The starting design was a 64-residue minibinder whose two helices, joined by a loop, lay across the strands of its target, a head-tail adaptor protein.

Target sequence: MRVLEFSVMGQQIEKRGDFSGLVAGSEQYMTAKFYFDREWAGKVKVAEFRRIDSKIAECFSEKITGNCCIVRTEVLHGKKWYVNVVGLGKDGMKLSTNRVEVKQEE

Starting binder: NEEEFEEEWERRASRRLDMFEEFVSRVKRELKEEGVEGFSDEEFERRVDEQWESFKEELREELS

Computed backbone of the complex, before any changes:
């Protein structure tokens, strides 16, 4: 199973490591792993995925636990998809990132 | 047409964030009602985890 890594620093998310050789539809699911800075400590974190080669305005929300979540099959069928992260603390503090694009070969 | 698609996606994303905030607030209220003052981050996240699947269904119903 492939693990896709991301660095999350404040309101910025970026790809971390190797994203080469991804083929759309080749995996049933993957793991996304996130490396969070201190601003994200103590927040409940959710990854939002959007497949951008689809005309369906649908997102897939995955709870991040242990700095990881799944990337669903539906997302992995796309040639391009976005991910961003949203966090909410028990004190009401919220944080969200830009969207980062992941490209996959057909 | 692509601009309209992006606007709809943004609208749905904003609604999901609102629902997430309401959900988190609900969990916080439950912990306070149980008499847990100053509950830890771990307790908070564990309670969210317990209710996450139900919340995902709320999202699907609202945004489908």
């Amino acid at each position: 199973m492939r693990v896709l890594e991301f660095s999350v620093m404040g309101q910025q998310i970026e790809k971390r490591g190797d994203f080469s050789g991804l083929v759309a539809g080749s995996e049933q699911y993957m793991t996304a792993k996130f490396y969070f800075d201190r601003e994200w400590a103590g927040k409940v974190k959710v990854a939002e995925f959007r497949r951008i080669d689809s005309k369906i305005a649908e997102c897939f929300s995955e709870k991040i636990t242990g700095n990881c979540c799944i990337v669903r099959t539906e997302v992995l069928h796309g040639k391009k998809w976005y991910v961003n992260v949203v966090g909410l603390g028990k004190d009401g503090m919220k944080l969200s990132t830009n969207r980062v694009e992941v490209k996959q070969e057909e | 047409n692509e601009e309209e698609f992006e606007e709809e996606w943004e609208r749905r994303a904003s609604r999901r964030l609102d629902m997430f905030e309401e959900f988190v607030s609900r969990v916080k209220r439950e912990l306070k009602e149980e008499g847990v003052e100053g509950f830890s981050d771990e307790e908070f996240e564990r309670r969210v985890d317990e209710q996450w699947e139900s919340f995902k269904e709320e999202l699907r119903e609202e945004l489908s």

The binder's Phe20, Val24, Phe44, Val48 and Trp52 covered a hydrophobic patch formed by target Val44, Val46, Val86 and Leu88. Salt bridges surrounded it, including binder Arg16 to target Glu48 and binder Glu45 to target Lys63. All structures and outcomes here were computed, and no binding was measured.

## Variant 1: F39W, D41N

Adding F39W and D41N was predicted to weaken binding. Binder Phe39 had held target Lys90 through packing and a backbone hydrogen bond, while Asp41 paired with its charge. Losing that charge may have hurt, but the variant could not be placed reliably, leaving the cause open.

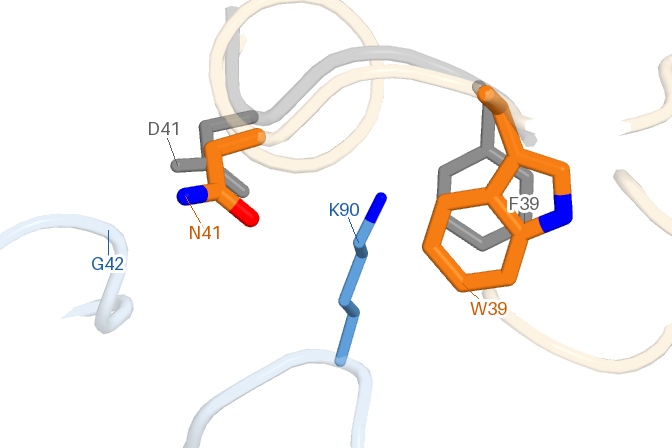
D41N and F39W, with old side chains gray, new ones orange, and target Gly42 and Lys90 blue. Only one of the repeated predictions is pictured each time, with dashes for its possible hydrogen bonds; the text goes by what most predictions agree on, which may be fewer bonds.

## Variant 2: W9D, D49S

With W9D and D49S, the binder ranked above the start in predicted binding, and both were kept. Trp9 had rested against target Arg50, Cys59 and Arg99, whereas Asp9 formed a salt bridge with Arg50 and touched target Ala57. Ser49 replaced a salt bridge to target Lys63 with a hydrogen bond. An acid plausibly suited the arginines, though neither change was tested alone.

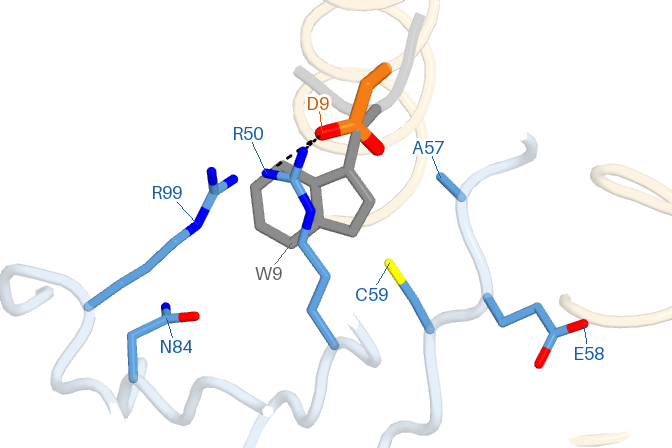
W9D near target Arg50, Ala57, Cys59 and Arg99.

## Variant 3: F5W, D41E, S49T

Introducing F5W, D41E and S49T decreased the modelled affinity. The larger ring at binder position 5 traded target Lys55 for Ile52 and Ala57, and Thr49 kept the hydrogen bond to target Lys63. Glu41 still touched target Lys90 but lacked the salt bridge, one possible source of the loss.

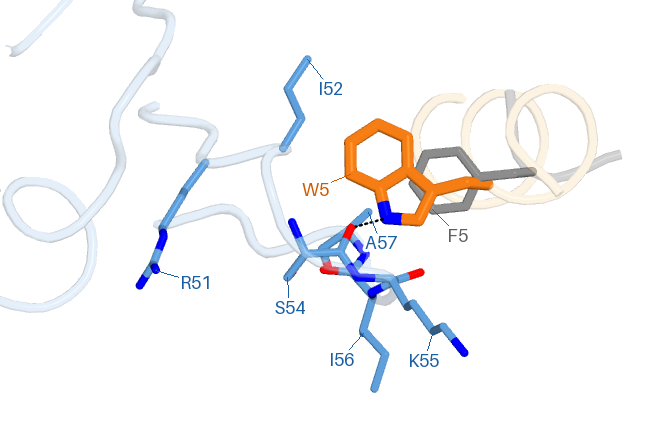
F5W beside target Ile52, Lys55, Ile56 and Ala57.

## Variant 4: R16F, F44Y, W52S

The computed verdict on R16F, F44Y and W52S was greatly reduced binding. No dependable pose emerged. Phenylalanine could not supply Arg16's hydrogen bond to target Ser61, tyrosine added a hydroxyl where Phe44 had met target Val44, and serine was probably too small to cover target Val46 as Trp52 had.

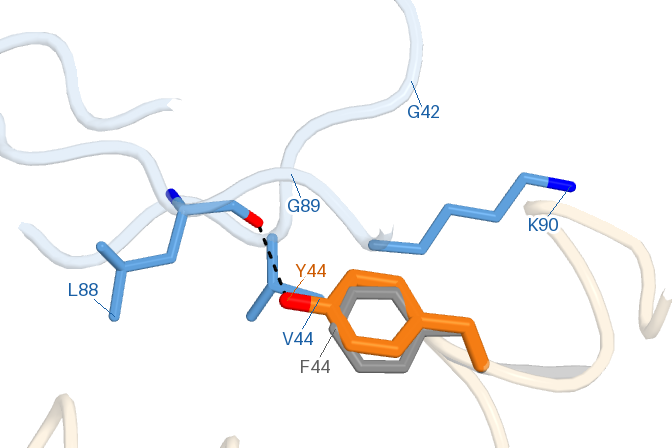
F44Y beside target Val44, Gly89 and Lys90.

## Variant 5: W52F

Making W52F alone was expected to tighten binding, and it was carried forward. Phe52 met the same target residues as the tryptophan: Val46, Ser61, Glu62 and Lys63. The smaller ring may have fitted more comfortably, but the contacts did not explain the gain.

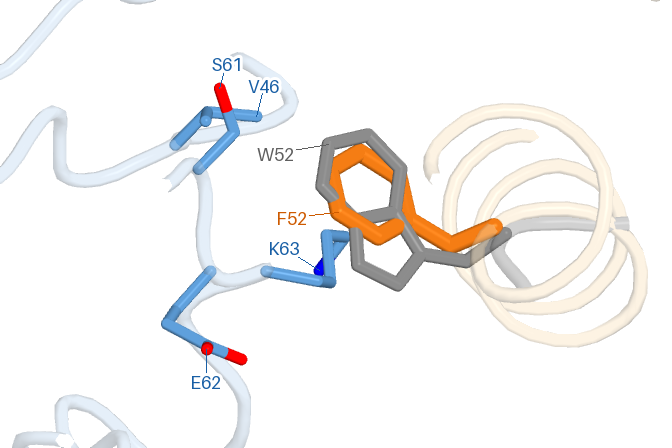
W52F against target Val46, Ser61, Glu62 and Lys63.

## Variant 6: R16E

With R16E, predicted binding fell far below that of the best design so far. Arg16 had made a salt bridge with target Glu48 and a hydrogen bond to target Ser61. Glu16 lost both and put a negative charge beside Glu48, making repulsion a likely cause. Binder Glu10 also lost its bridge to target Arg99.

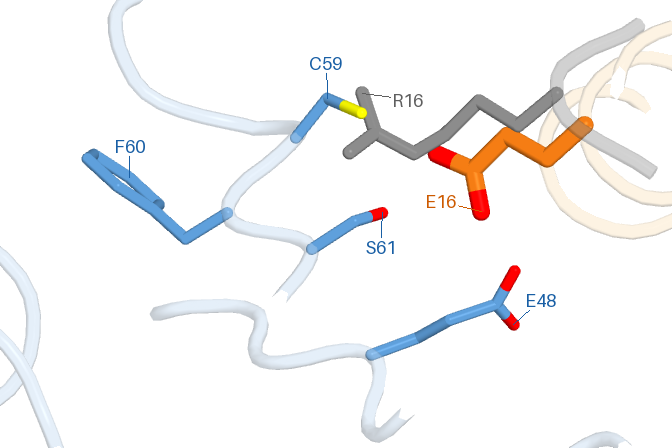
R16E near target Glu48, Cys59 and Ser61.

## Variant 7: R16M, F44D, E45L

Introducing R16M, F44D and E45L sharply lowered the predicted affinity. The binder's placement was uncertain, but the changes removed the charges that paired with target Glu48 and Lys63 and put an acid where a ring had covered target Val44. Any of these could have been costly.

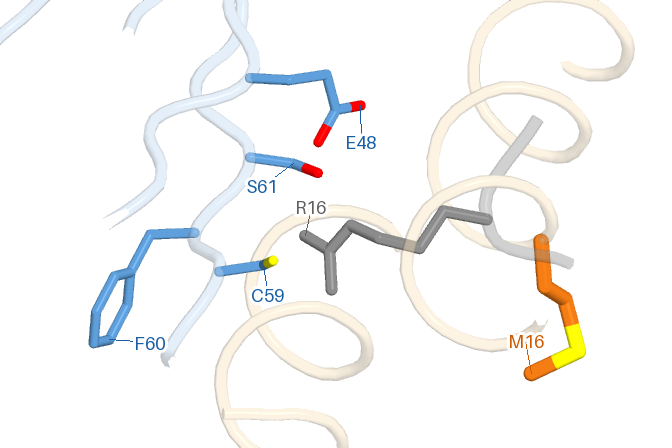
R16M laid onto the earlier pose, near target Glu48, Cys59 and Ser61.

## Variant 8: E2D, F20R, K56M

For E2D, F20R and K56M, the prediction was much poorer binding, with no trustworthy pose. Binder Glu2 had no regular partner, while Lys56 had paired with target Glu62. Phe20 had sat on target Val44, Val46, Val86 and Leu88, so the cost of burying a charge there was the leading suspect.

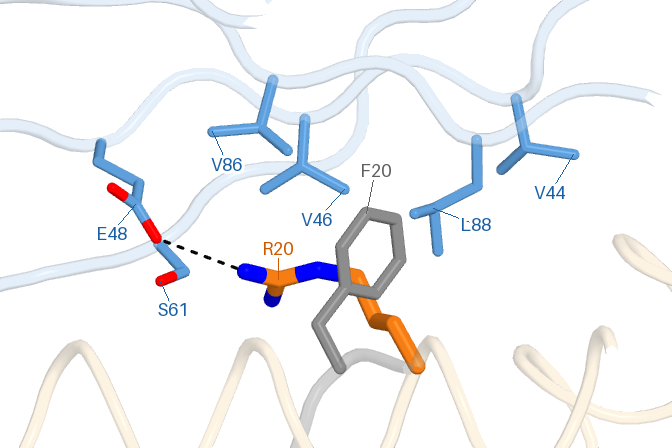
F20R over target Val44, Val46, Val86 and Leu88.

## Variant 9: E2N, L17H, F44L

Adding E2N, L17H and F44L was predicted to strengthen binding, and all three stayed. Leu17 had only grazed the target, whereas His17 hydrogen-bonded to target Glu48 and packed against Val86, a plausible source of the gain. Leu44 kept target Val44 and Lys90 but left Gly89, and Asn2 made no lasting contact. Binder Asp41 lost its salt bridge to target Lys90.

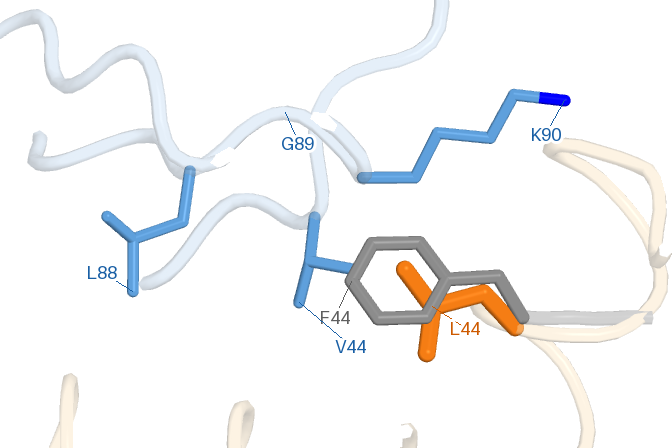
F44L beside target Val44, Leu88, Gly89 and Lys90.

## Variant 10: E45D

With E45D, the binder ranked far below the best design so far in modelled binding. Asp45 still bridged to target Lys63, but the pose moved and binder His17 came off target Val86. The shorter side chain may have pulled this particular design out of position.

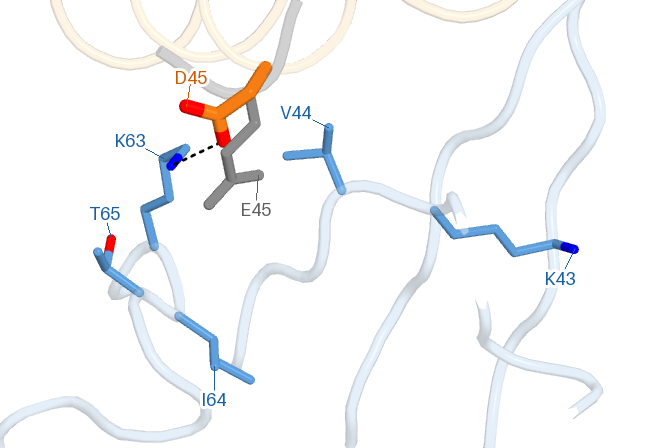
E45D near target Lys43, Lys63 and Thr65.

## Variant 11: H17K, F20I, V48E

Introducing H17K, F20I and V48E greatly decreased the computed affinity. The new contacts could not be read with confidence. The changes removed the histidine bonded to target Glu48, shrank the central hydrophobic anchor, and put a charge where binder Val48 had met target Val44 and Lys63. Their separate costs remained unknown.

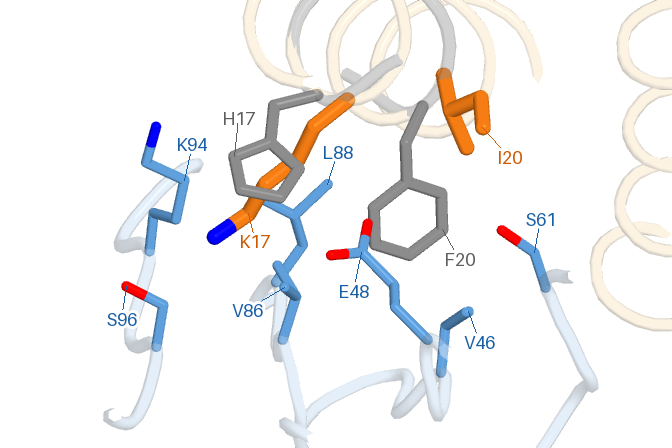
F20I and H17K laid onto the earlier pose, near target Val46, Glu48, Val86 and Leu88.

## Variant 12: E21Q, L44A

The verdict on E21Q and L44A was a large predicted loss of binding, without a well-defined pose. Glutamine could not reproduce Glu21's salt bridge to target Lys94, and alanine probably fell short of target Val44 and Lys90, which Leu44 had reached.

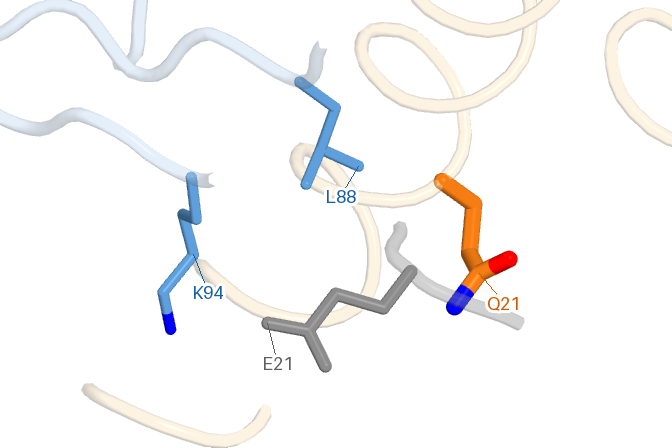
E21Q laid onto the earlier pose, beside target Leu88 and Lys94.

## Variant 13: F5Q, D18E, E45D

Adding F5Q, D18E and E45D was expected to make binding tighter, and all were retained. Phe5 had packed against target Lys55, Ile56 and Ala57, while Gln5 only brushed the surface. Binder position 18 stayed out of contact. Asp45 kept the bridge to target Lys63, and binder Ser49 regained a hydrogen bond to that lysine. Since E45D alone had hurt, its effect apparently depended on the accompanying changes, though the contacts did not show how.

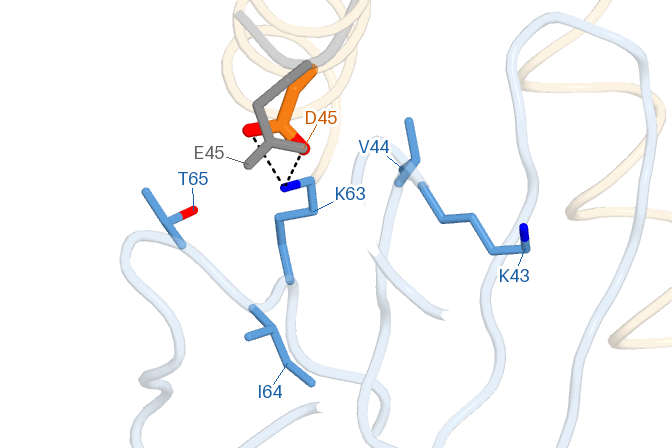
E45D beside target Val44, Lys63 and Thr65.

## Variant 14: L44F

With L44F, predicted binding dropped far below that of the best design so far. The restored ring added contacts with target Leu88 and Gly89, but the binder shifted, breaking the bridges from its Asp9 and Arg16 to target Arg50 and Glu48. In this background, leucine seemed to let the whole interface seat better.

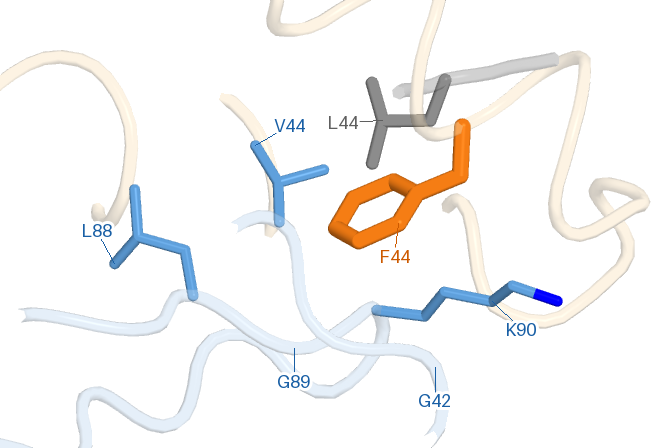
L44F against target Val44, Leu88, Gly89 and Lys90.

## Variant 15: E8A, V36N, K56Q

Introducing E8A, V36N and K56Q left the modelled affinity about the same, and they were not kept. Binder positions 8 and 36 had no stable contacts before or after. Gln56 replaced a salt bridge to target Glu62 with hydrogen bonds to Glu62 and the target's Ser61 backbone. It also removed a positive charge near target Arg72, so the effects may have cancelled.

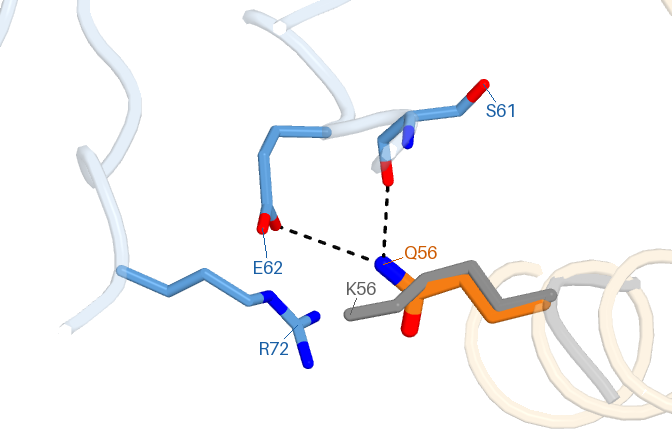
K56Q near target Ser61, Glu62 and Arg72.

## Variant 16: Q5P, E30Q, E57A

The computed result of Q5P, E30Q and E57A was much weaker binding. Of the replaced residues, only Gln5 had even skimmed the target, and none of the new ones held a contact. Yet the pose shifted, and binder Asp9 and Arg16 lost their salt bridges. Proline, which lacks a backbone amide hydrogen, may have disturbed the first helix.

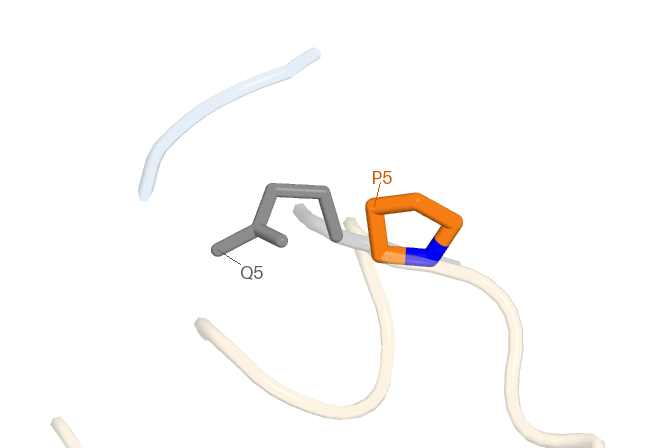
Q5P with the old binder laid onto the new pose and no target residue close enough to draw.

## Variant 17: Q5P, R12K, V24I

Adding Q5P, R12K and V24I was predicted to weaken binding greatly. Ile24 reached beyond target Leu88 to Val86 and Lys94, while binder positions 5 and 12 lost their glancing contacts. The binder again moved and lost its Asp9 and Arg16 bridges. That repetition cast suspicion on the shared proline without isolating it.

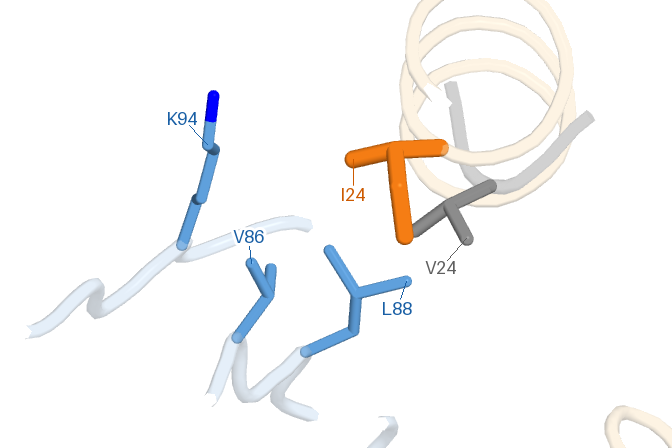
V24I with the old binder laid onto the new pose, near target Val86, Leu88 and Lys94.

## The final design

Variant 13 was the best overall and ranked far above the start in predicted binding, with a confidently modelled interface. It carried E2N, F5Q, W9D, L17H, D18E, F44L, E45D, D49S and W52F.

Final binder: NNEEQEEEDERRASRRHEMFEEFVSRVKRELKEEGVEGFSDEELDRRVSEQFESFKEELREELS

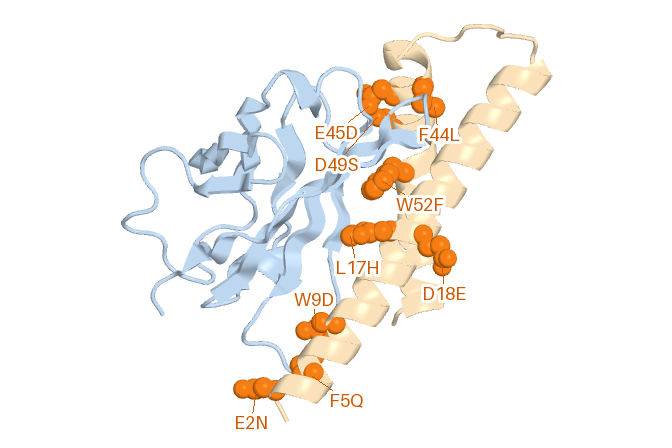
The final complex, with the target pale blue, the binder pale orange, and side chains that differ from the start as orange spheres.

The predictions favored a hydrophobic center of binder Phe20, Val24, Leu44, Val48 and Phe52 over the target's valines and Leu88. Fit appeared to count for more than bulk, since single changes preferred phenylalanine to tryptophan at 52 and leucine to phenylalanine at 44.

Around that center they favored complementary polar groups, most clearly binder Arg16 opposite target Glu48. The best design also paired its His17 with target Glu48, its Asp9 with target Arg50, its Glu21 with target Lys94, and its Asp45 and Ser49 with target Lys63, while its Lys28 and Phe39 held target Lys90.

They argued against an acid at binder position 16. On the weaker evidence of combined changes, they also disfavored charged or very small side chains in the center and proline in the first helix. Extra local packing did not pay when the binder shifted and lost its salt bridges to target Arg50 and Glu48.